# Mutating a nanobody against eukaryotic translation elongation factor 1 epsilon-1

Our target was eukaryotic translation elongation factor 1 epsilon-1: MMALRELSSLEKSLGLKNPNKYCTQGDKKVPVLHSNNGPSLVGLVTIATHLVQEAKRPELLGGSAEHKALVQQWLEYRLTKVDGCHKDDIKTILKDLNSYLEDKVYLAGNQFTLADTLMYYGIHHIIVDLAIQEKEKHMNVTRWFDHVQHYTGVRHHLPPVVVLRNRVYTSGHH

Our starting nanobody, numbered sequentially rather than by an antibody scheme, was: EVQLVESGGGVVQPGGSLRLSCVASRISISSSVMAWYRQTPGNQRDWLATIMFGDIATYADSVKGRFTVSRDNAKNTVYLQMNSLRPEDTALYYCRDVGGDYWGQGTLVTVSS

Every structure and binding effect here was predicted by a model, and none was measured in an experiment.

## Round 1: V98L

We began in the nanobody's CDR3 with V98L, and computed binding went down sharply. V98 had made no steady contact with the target, yet with leucine, just one carbon larger, the model could not place the nanobody reliably. The contacts did not explain why.

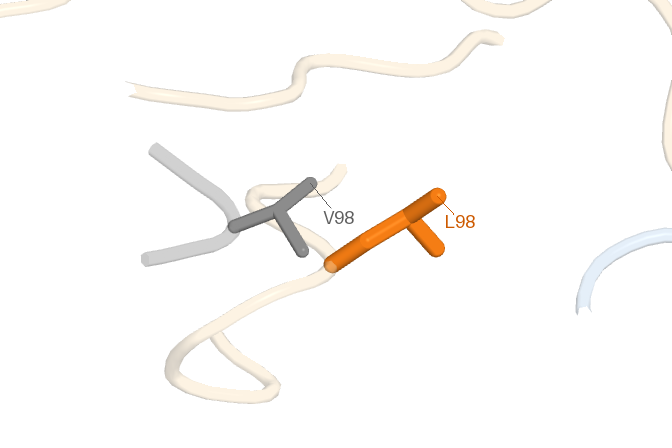
V98L, with the old side chain gray and the new one orange; target residues are blue in close-ups, but none is near enough here. In every panel, a dashed line is a polar contact in that particular model; the text goes by what most predictions agree on, which may be fewer bonds.

## Round 2: G54H

G54H, in CDR2, was predicted to destabilize the complex severely. The glycine had only grazed the target's K81, and the histidine variant had no dependable binding position. Perhaps the ring lacked room, or the loop needed a backbone shape that glycine adopts easily.

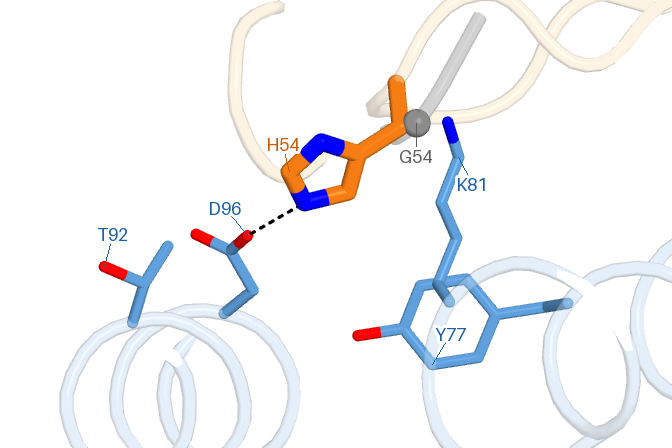
G54H beside target residues Y77, K81, T92 and D96.

## Round 3: V33I

With V33I in CDR1, computed binding went up. Valine had rested against the target's L70 and Y100; isoleucine kept both and also reached W74. Its extra carbon probably filled more of this hydrophobic patch while preserving valine's branching near the backbone. This variant replaced the starting design as the incumbent, our best so far.

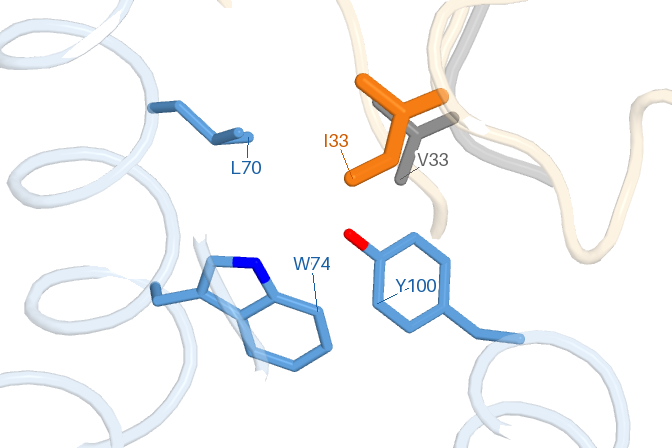
V33I with the target's L70, W74 and Y100.

## Round 4: F53L

Computed binding went down with F53L in CDR2. The phenylalanine had lain against the target's W74, Y77, D96 and Y100, and leucine lost W74. The nanobody's S31 also switched its hydrogen bond from target D96 to target S99. A smaller, nonaromatic side chain seemed unable to span this aromatic cluster.

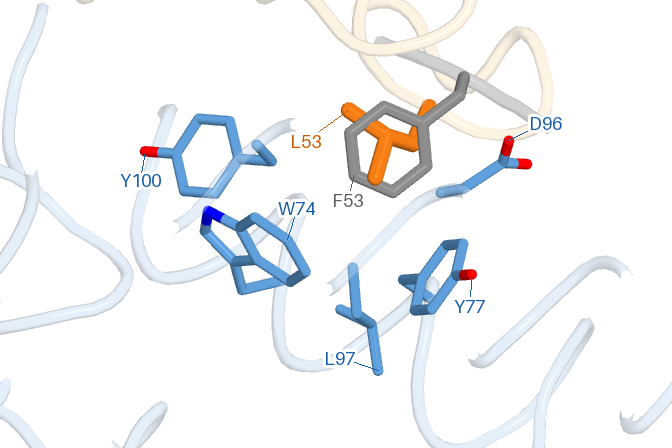
F53L among target residues W74, Y77, D96, L97 and Y100.

## Round 5: F53V

At the same position, F53V was predicted to destabilize the complex greatly. No trustworthy arrangement emerged, so we had no new contacts to read. Valine was plausibly too short to replace a ring that had touched the target's W74, Y77, D96 and Y100 together.

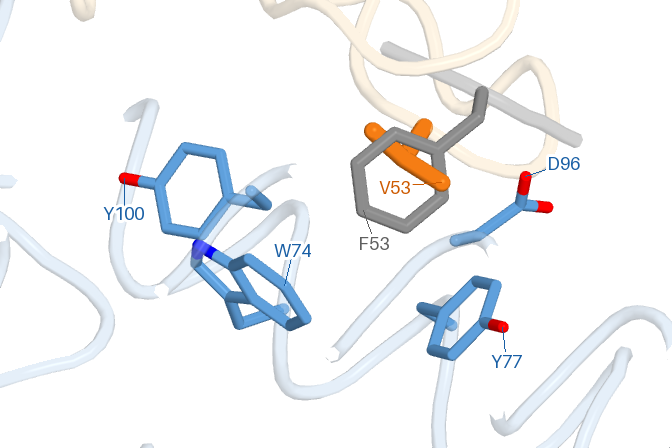
F53V laid onto the earlier design's pose, with target residues W74, Y77, D96 and Y100.

## Round 6: F53I

Next came F53I, and computed binding went down. Isoleucine held the target's W74, Y77 and D96 but lost Y100. Elsewhere in the nanobody, S31 traded its hydrogen bond to target D96 for bonding and packing with target S99, I33 lost W74, and Y37 stopped packing against E66. Hydrophobicity alone apparently could not replace the flat ring.

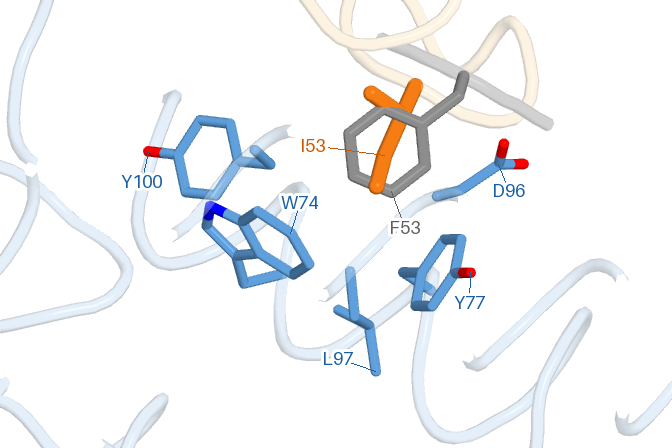
F53I with the target's W74, Y77, D96, L97 and Y100.

## Round 7: G99N

G99N, in CDR3, was predicted to stabilize the complex. Glycine had merely brushed K104, in a target loop. Asparagine packed against the target's Y100 and made a backbone hydrogen bond with K104. Adding a side chain may have both supplied contact surface and steadied CDR3. The incumbent now carried V33I and G99N.

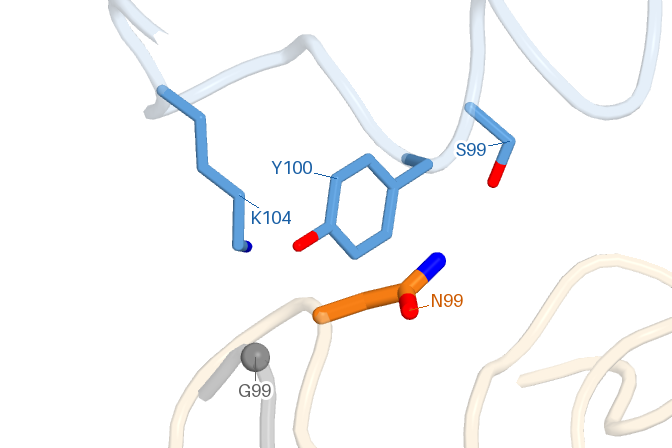
G99N near target residues S99, Y100 and K104.

## Round 8: I56L

Back in CDR2, I56L sent computed binding down. Both isomers made a backbone hydrogen bond with the target's Q73 and touched E76 and Y77, but leucine exchanged packing against Q73 for K81. The nanobody's F53 also lost target Y100. Moving the branch outward probably disturbed the fit along this helix.

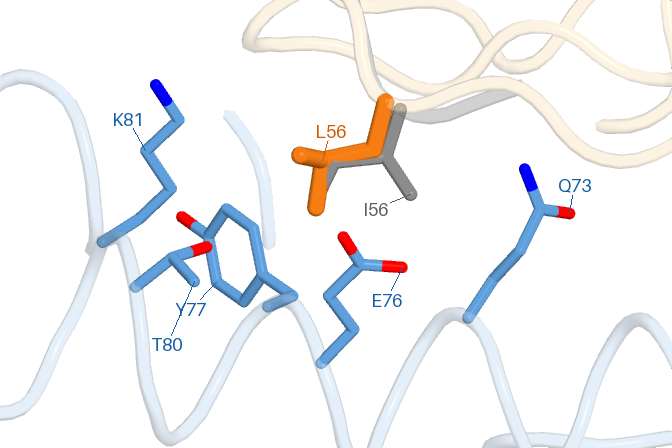
I56L alongside the target's Q73, E76, Y77, T80 and K81.

## Round 9: I56F

With I56F, computed binding went down steeply. Where isoleucine had fitted against the target's Q73, E76 and Y77, phenylalanine left the docking uncertain. Taken with leucine, this suggested that the site preferred isoleucine's particular shape.

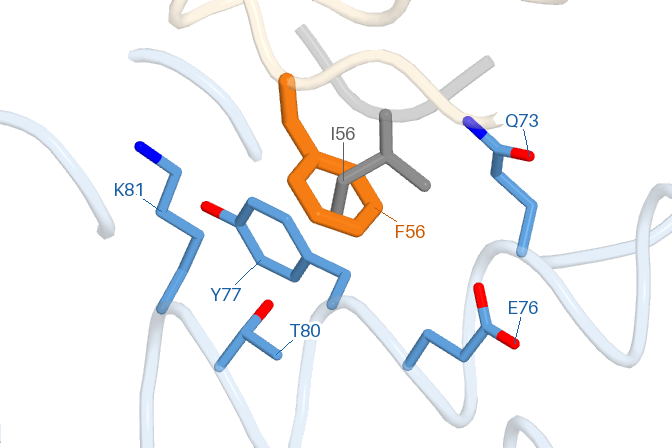
I56F with target residues Q73, E76, Y77, T80 and K81.

## Round 10: M52Y

M52Y, also in CDR2, was predicted to destabilize the complex heavily. Methionine had nestled against the target's Q73, W74 and Y77, and the tyrosine variant could not be positioned with confidence. A rigid ring with a polar tip may have fitted poorly where a flexible chain had lain.

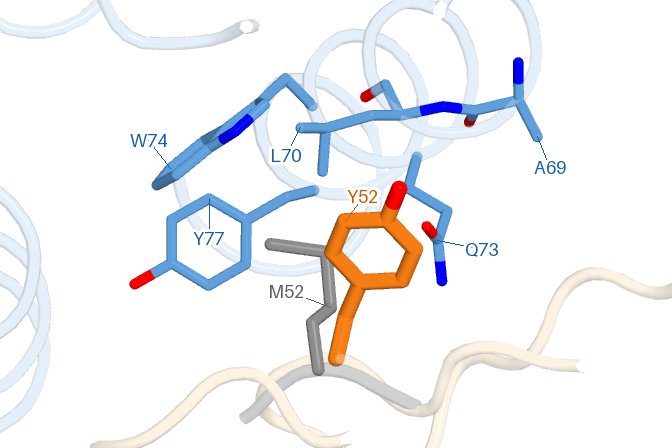
M52Y laid onto the earlier design's pose, with the target's A69, L70, Q73, W74 and Y77.

## Round 11: A57G

Computed binding went far down with A57G. This CDR2 alanine had hardly touched the target's Q73, yet removing its methyl group left no reliable model of the complex. Direct contacts offered little explanation; glycine may have loosened the backbone between the nanobody's I56 and T58.

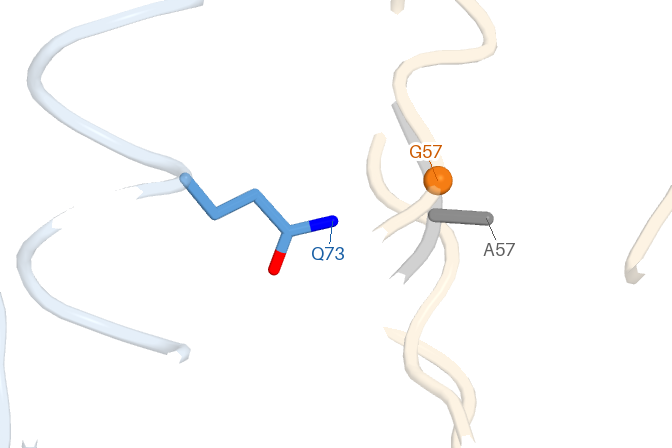
A57G next to the target's Q73.

## Round 12: S30N

In CDR1, S30N was predicted to destabilize the complex strongly. Serine had skimmed the target's K95 and D96, whereas asparagine skimmed only D96. So faint a change in contacts did not account for so large an effect.

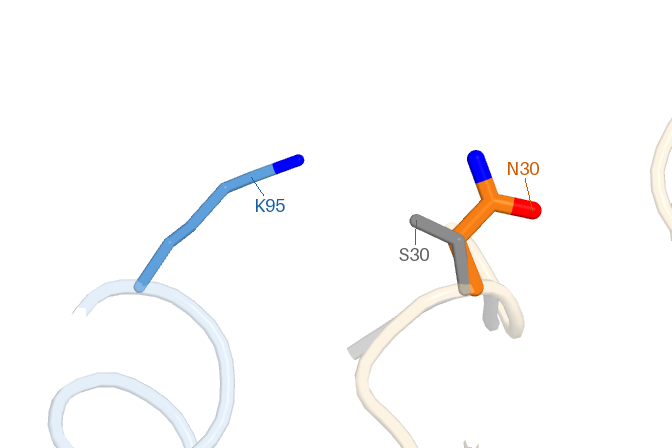
S30N near target residue K95.

## Round 13: M52V

We returned to CDR2 for M52V, and computed binding went down a long way. The model found no convincing placement. Short, branched valine presumably lacked the reach that had let methionine meet the target's Q73, W74 and Y77.

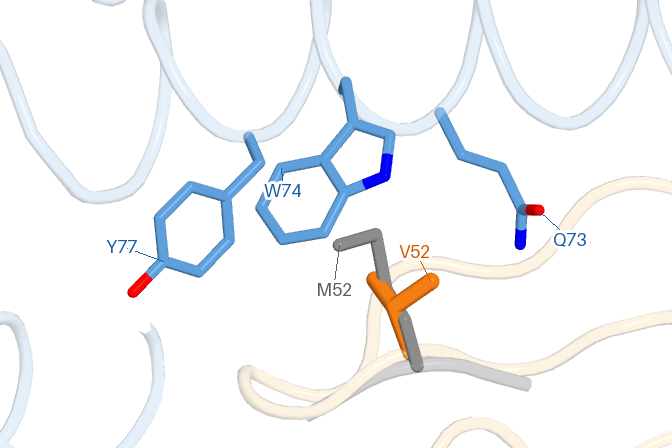
M52V facing the target's Q73, W74 and Y77.

## Round 14: S31L

S31L, in CDR1, was predicted to destabilize the complex severely. In the incumbent, serine packed against the target's D96 and hydrogen bonded to it; with leucine, the binding geometry became uncertain. Leucine had no hydroxyl to offer, and probably put greasy bulk beside a charged group.

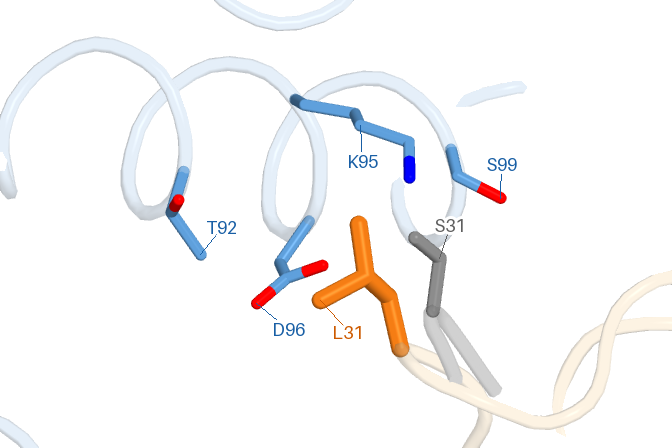
S31L laid onto the earlier design's pose, with target residues T92, K95, D96 and S99.

## Round 15: M52W

M52W drove computed binding sharply down. No credible complex emerged to show what replaced methionine's contacts with the target's Q73, W74 and Y77. Large rings and small valine had now all fared badly, suggesting that this CDR2 site needed a long, slender, flexible side chain.

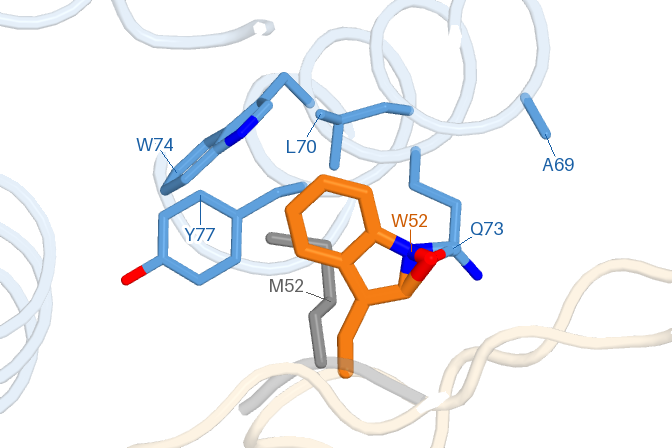
M52W with target residues A69, L70, Q73, W74 and Y77.

## Round 16: T58A

With T58A in CDR2, computed binding went up greatly. Threonine had packed against the target's A69 and Q73 and hydrogen bonded to Q73, while alanine kept only the Q73 packing. Those losses did not explain the gain. Possibly threonine had crowded the helix, or its hydrogen bond had not repaid the cost of shedding water. T58A joined V33I and G99N in the incumbent.

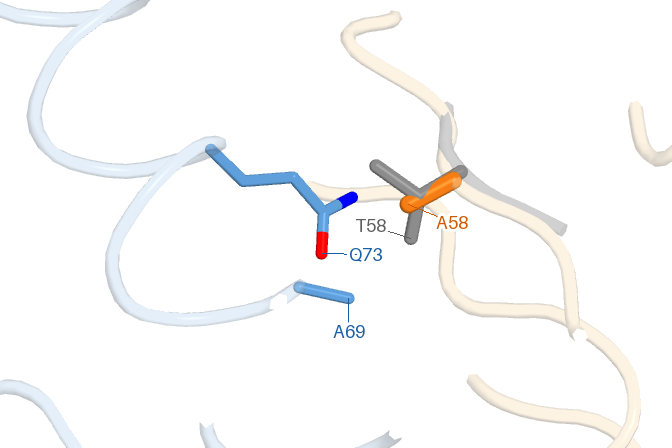
T58A beside the target's A69 and Q73.

## Round 17: F53V

F53V came up again on this incumbent and was predicted to destabilize the complex greatly. This time we could read the contacts: valine retained the target's Y77 and D96 but lost W74 and Y100. The nanobody's S31 lost its bond and packing with target D96, and I33 shifted from target W74 to L70. The ring appeared to help seat CDR1 as well.

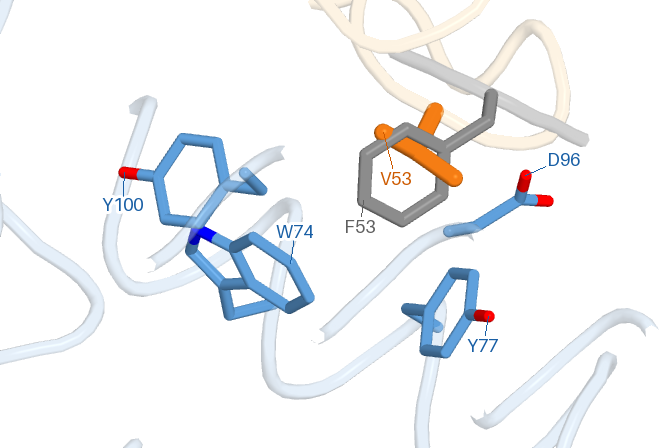
F53V among target residues W74, Y77, D96 and Y100.

## Round 18: V98Q

V98Q, in CDR3, left computed binding essentially unchanged. By now V98 made a backbone hydrogen bond with the target's K104; glutamine kept it and added a hydrogen bond to E66. The new bond may only have offset the cost of ordering and desolvating a long polar chain. The incumbent kept valine.

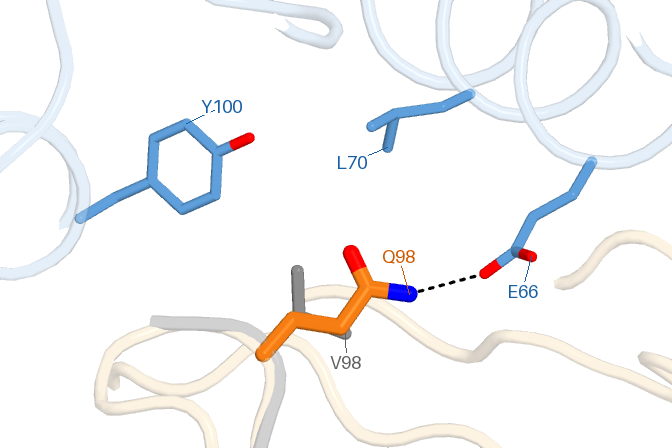
V98Q with the target's E66, L70 and Y100.

## V33I, G99N and T58A together

The best design carried V33I, G99N and T58A. Its computed binding was far above that of the start, and its interface was predicted with confidence.

Its sequence was: EVQLVESGGGVVQPGGSLRLSCVASRISISSSIMAWYRQTPGNQRDWLATIMFGDIAAYADSVKGRFTVSRDNAKNTVYLQMNSLRPEDTALYYCRDVNGDYWGQGTLVTVSS

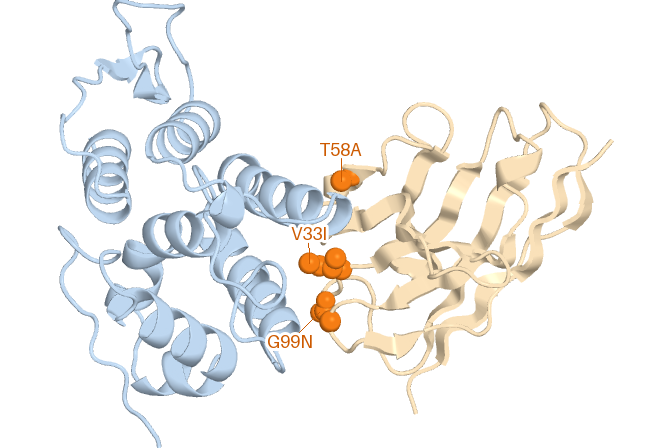
The whole final complex, with the target pale blue, the nanobody pale orange and the side chains from V33I, G99N and T58A as orange spheres.

So what did this target want? The predictions favored a hydrophobic CDR2 against its helices: flexible M52 on target Q73, W74 and Y77, aromatic F53 spanning W74, Y77, D96 and Y100, and branched I56 along Q73, E76 and Y77. They also favored isoleucine at nanobody position 33, small alanine at 58, and asparagine at 99, facing target Y100 and K104.

Polar contacts surrounded that core. The nanobody's S31 bonded to target D96, T50 and I56 made backbone hydrogen bonds with Q73, and V98 made one with K104. Target E66 took a hydrogen bond from nanobody Y37, a salt bridge from R96 and packing from W47, though no round tested those positions.

The predictions argued against aliphatic replacements for the nanobody's F53, rings or valine at 52, leucine or phenylalanine at 56, and leucine at 31. They also warned against treating lightly engaged positions as free to change, since S30N, G54H, A57G and V98L all sent computed binding far down.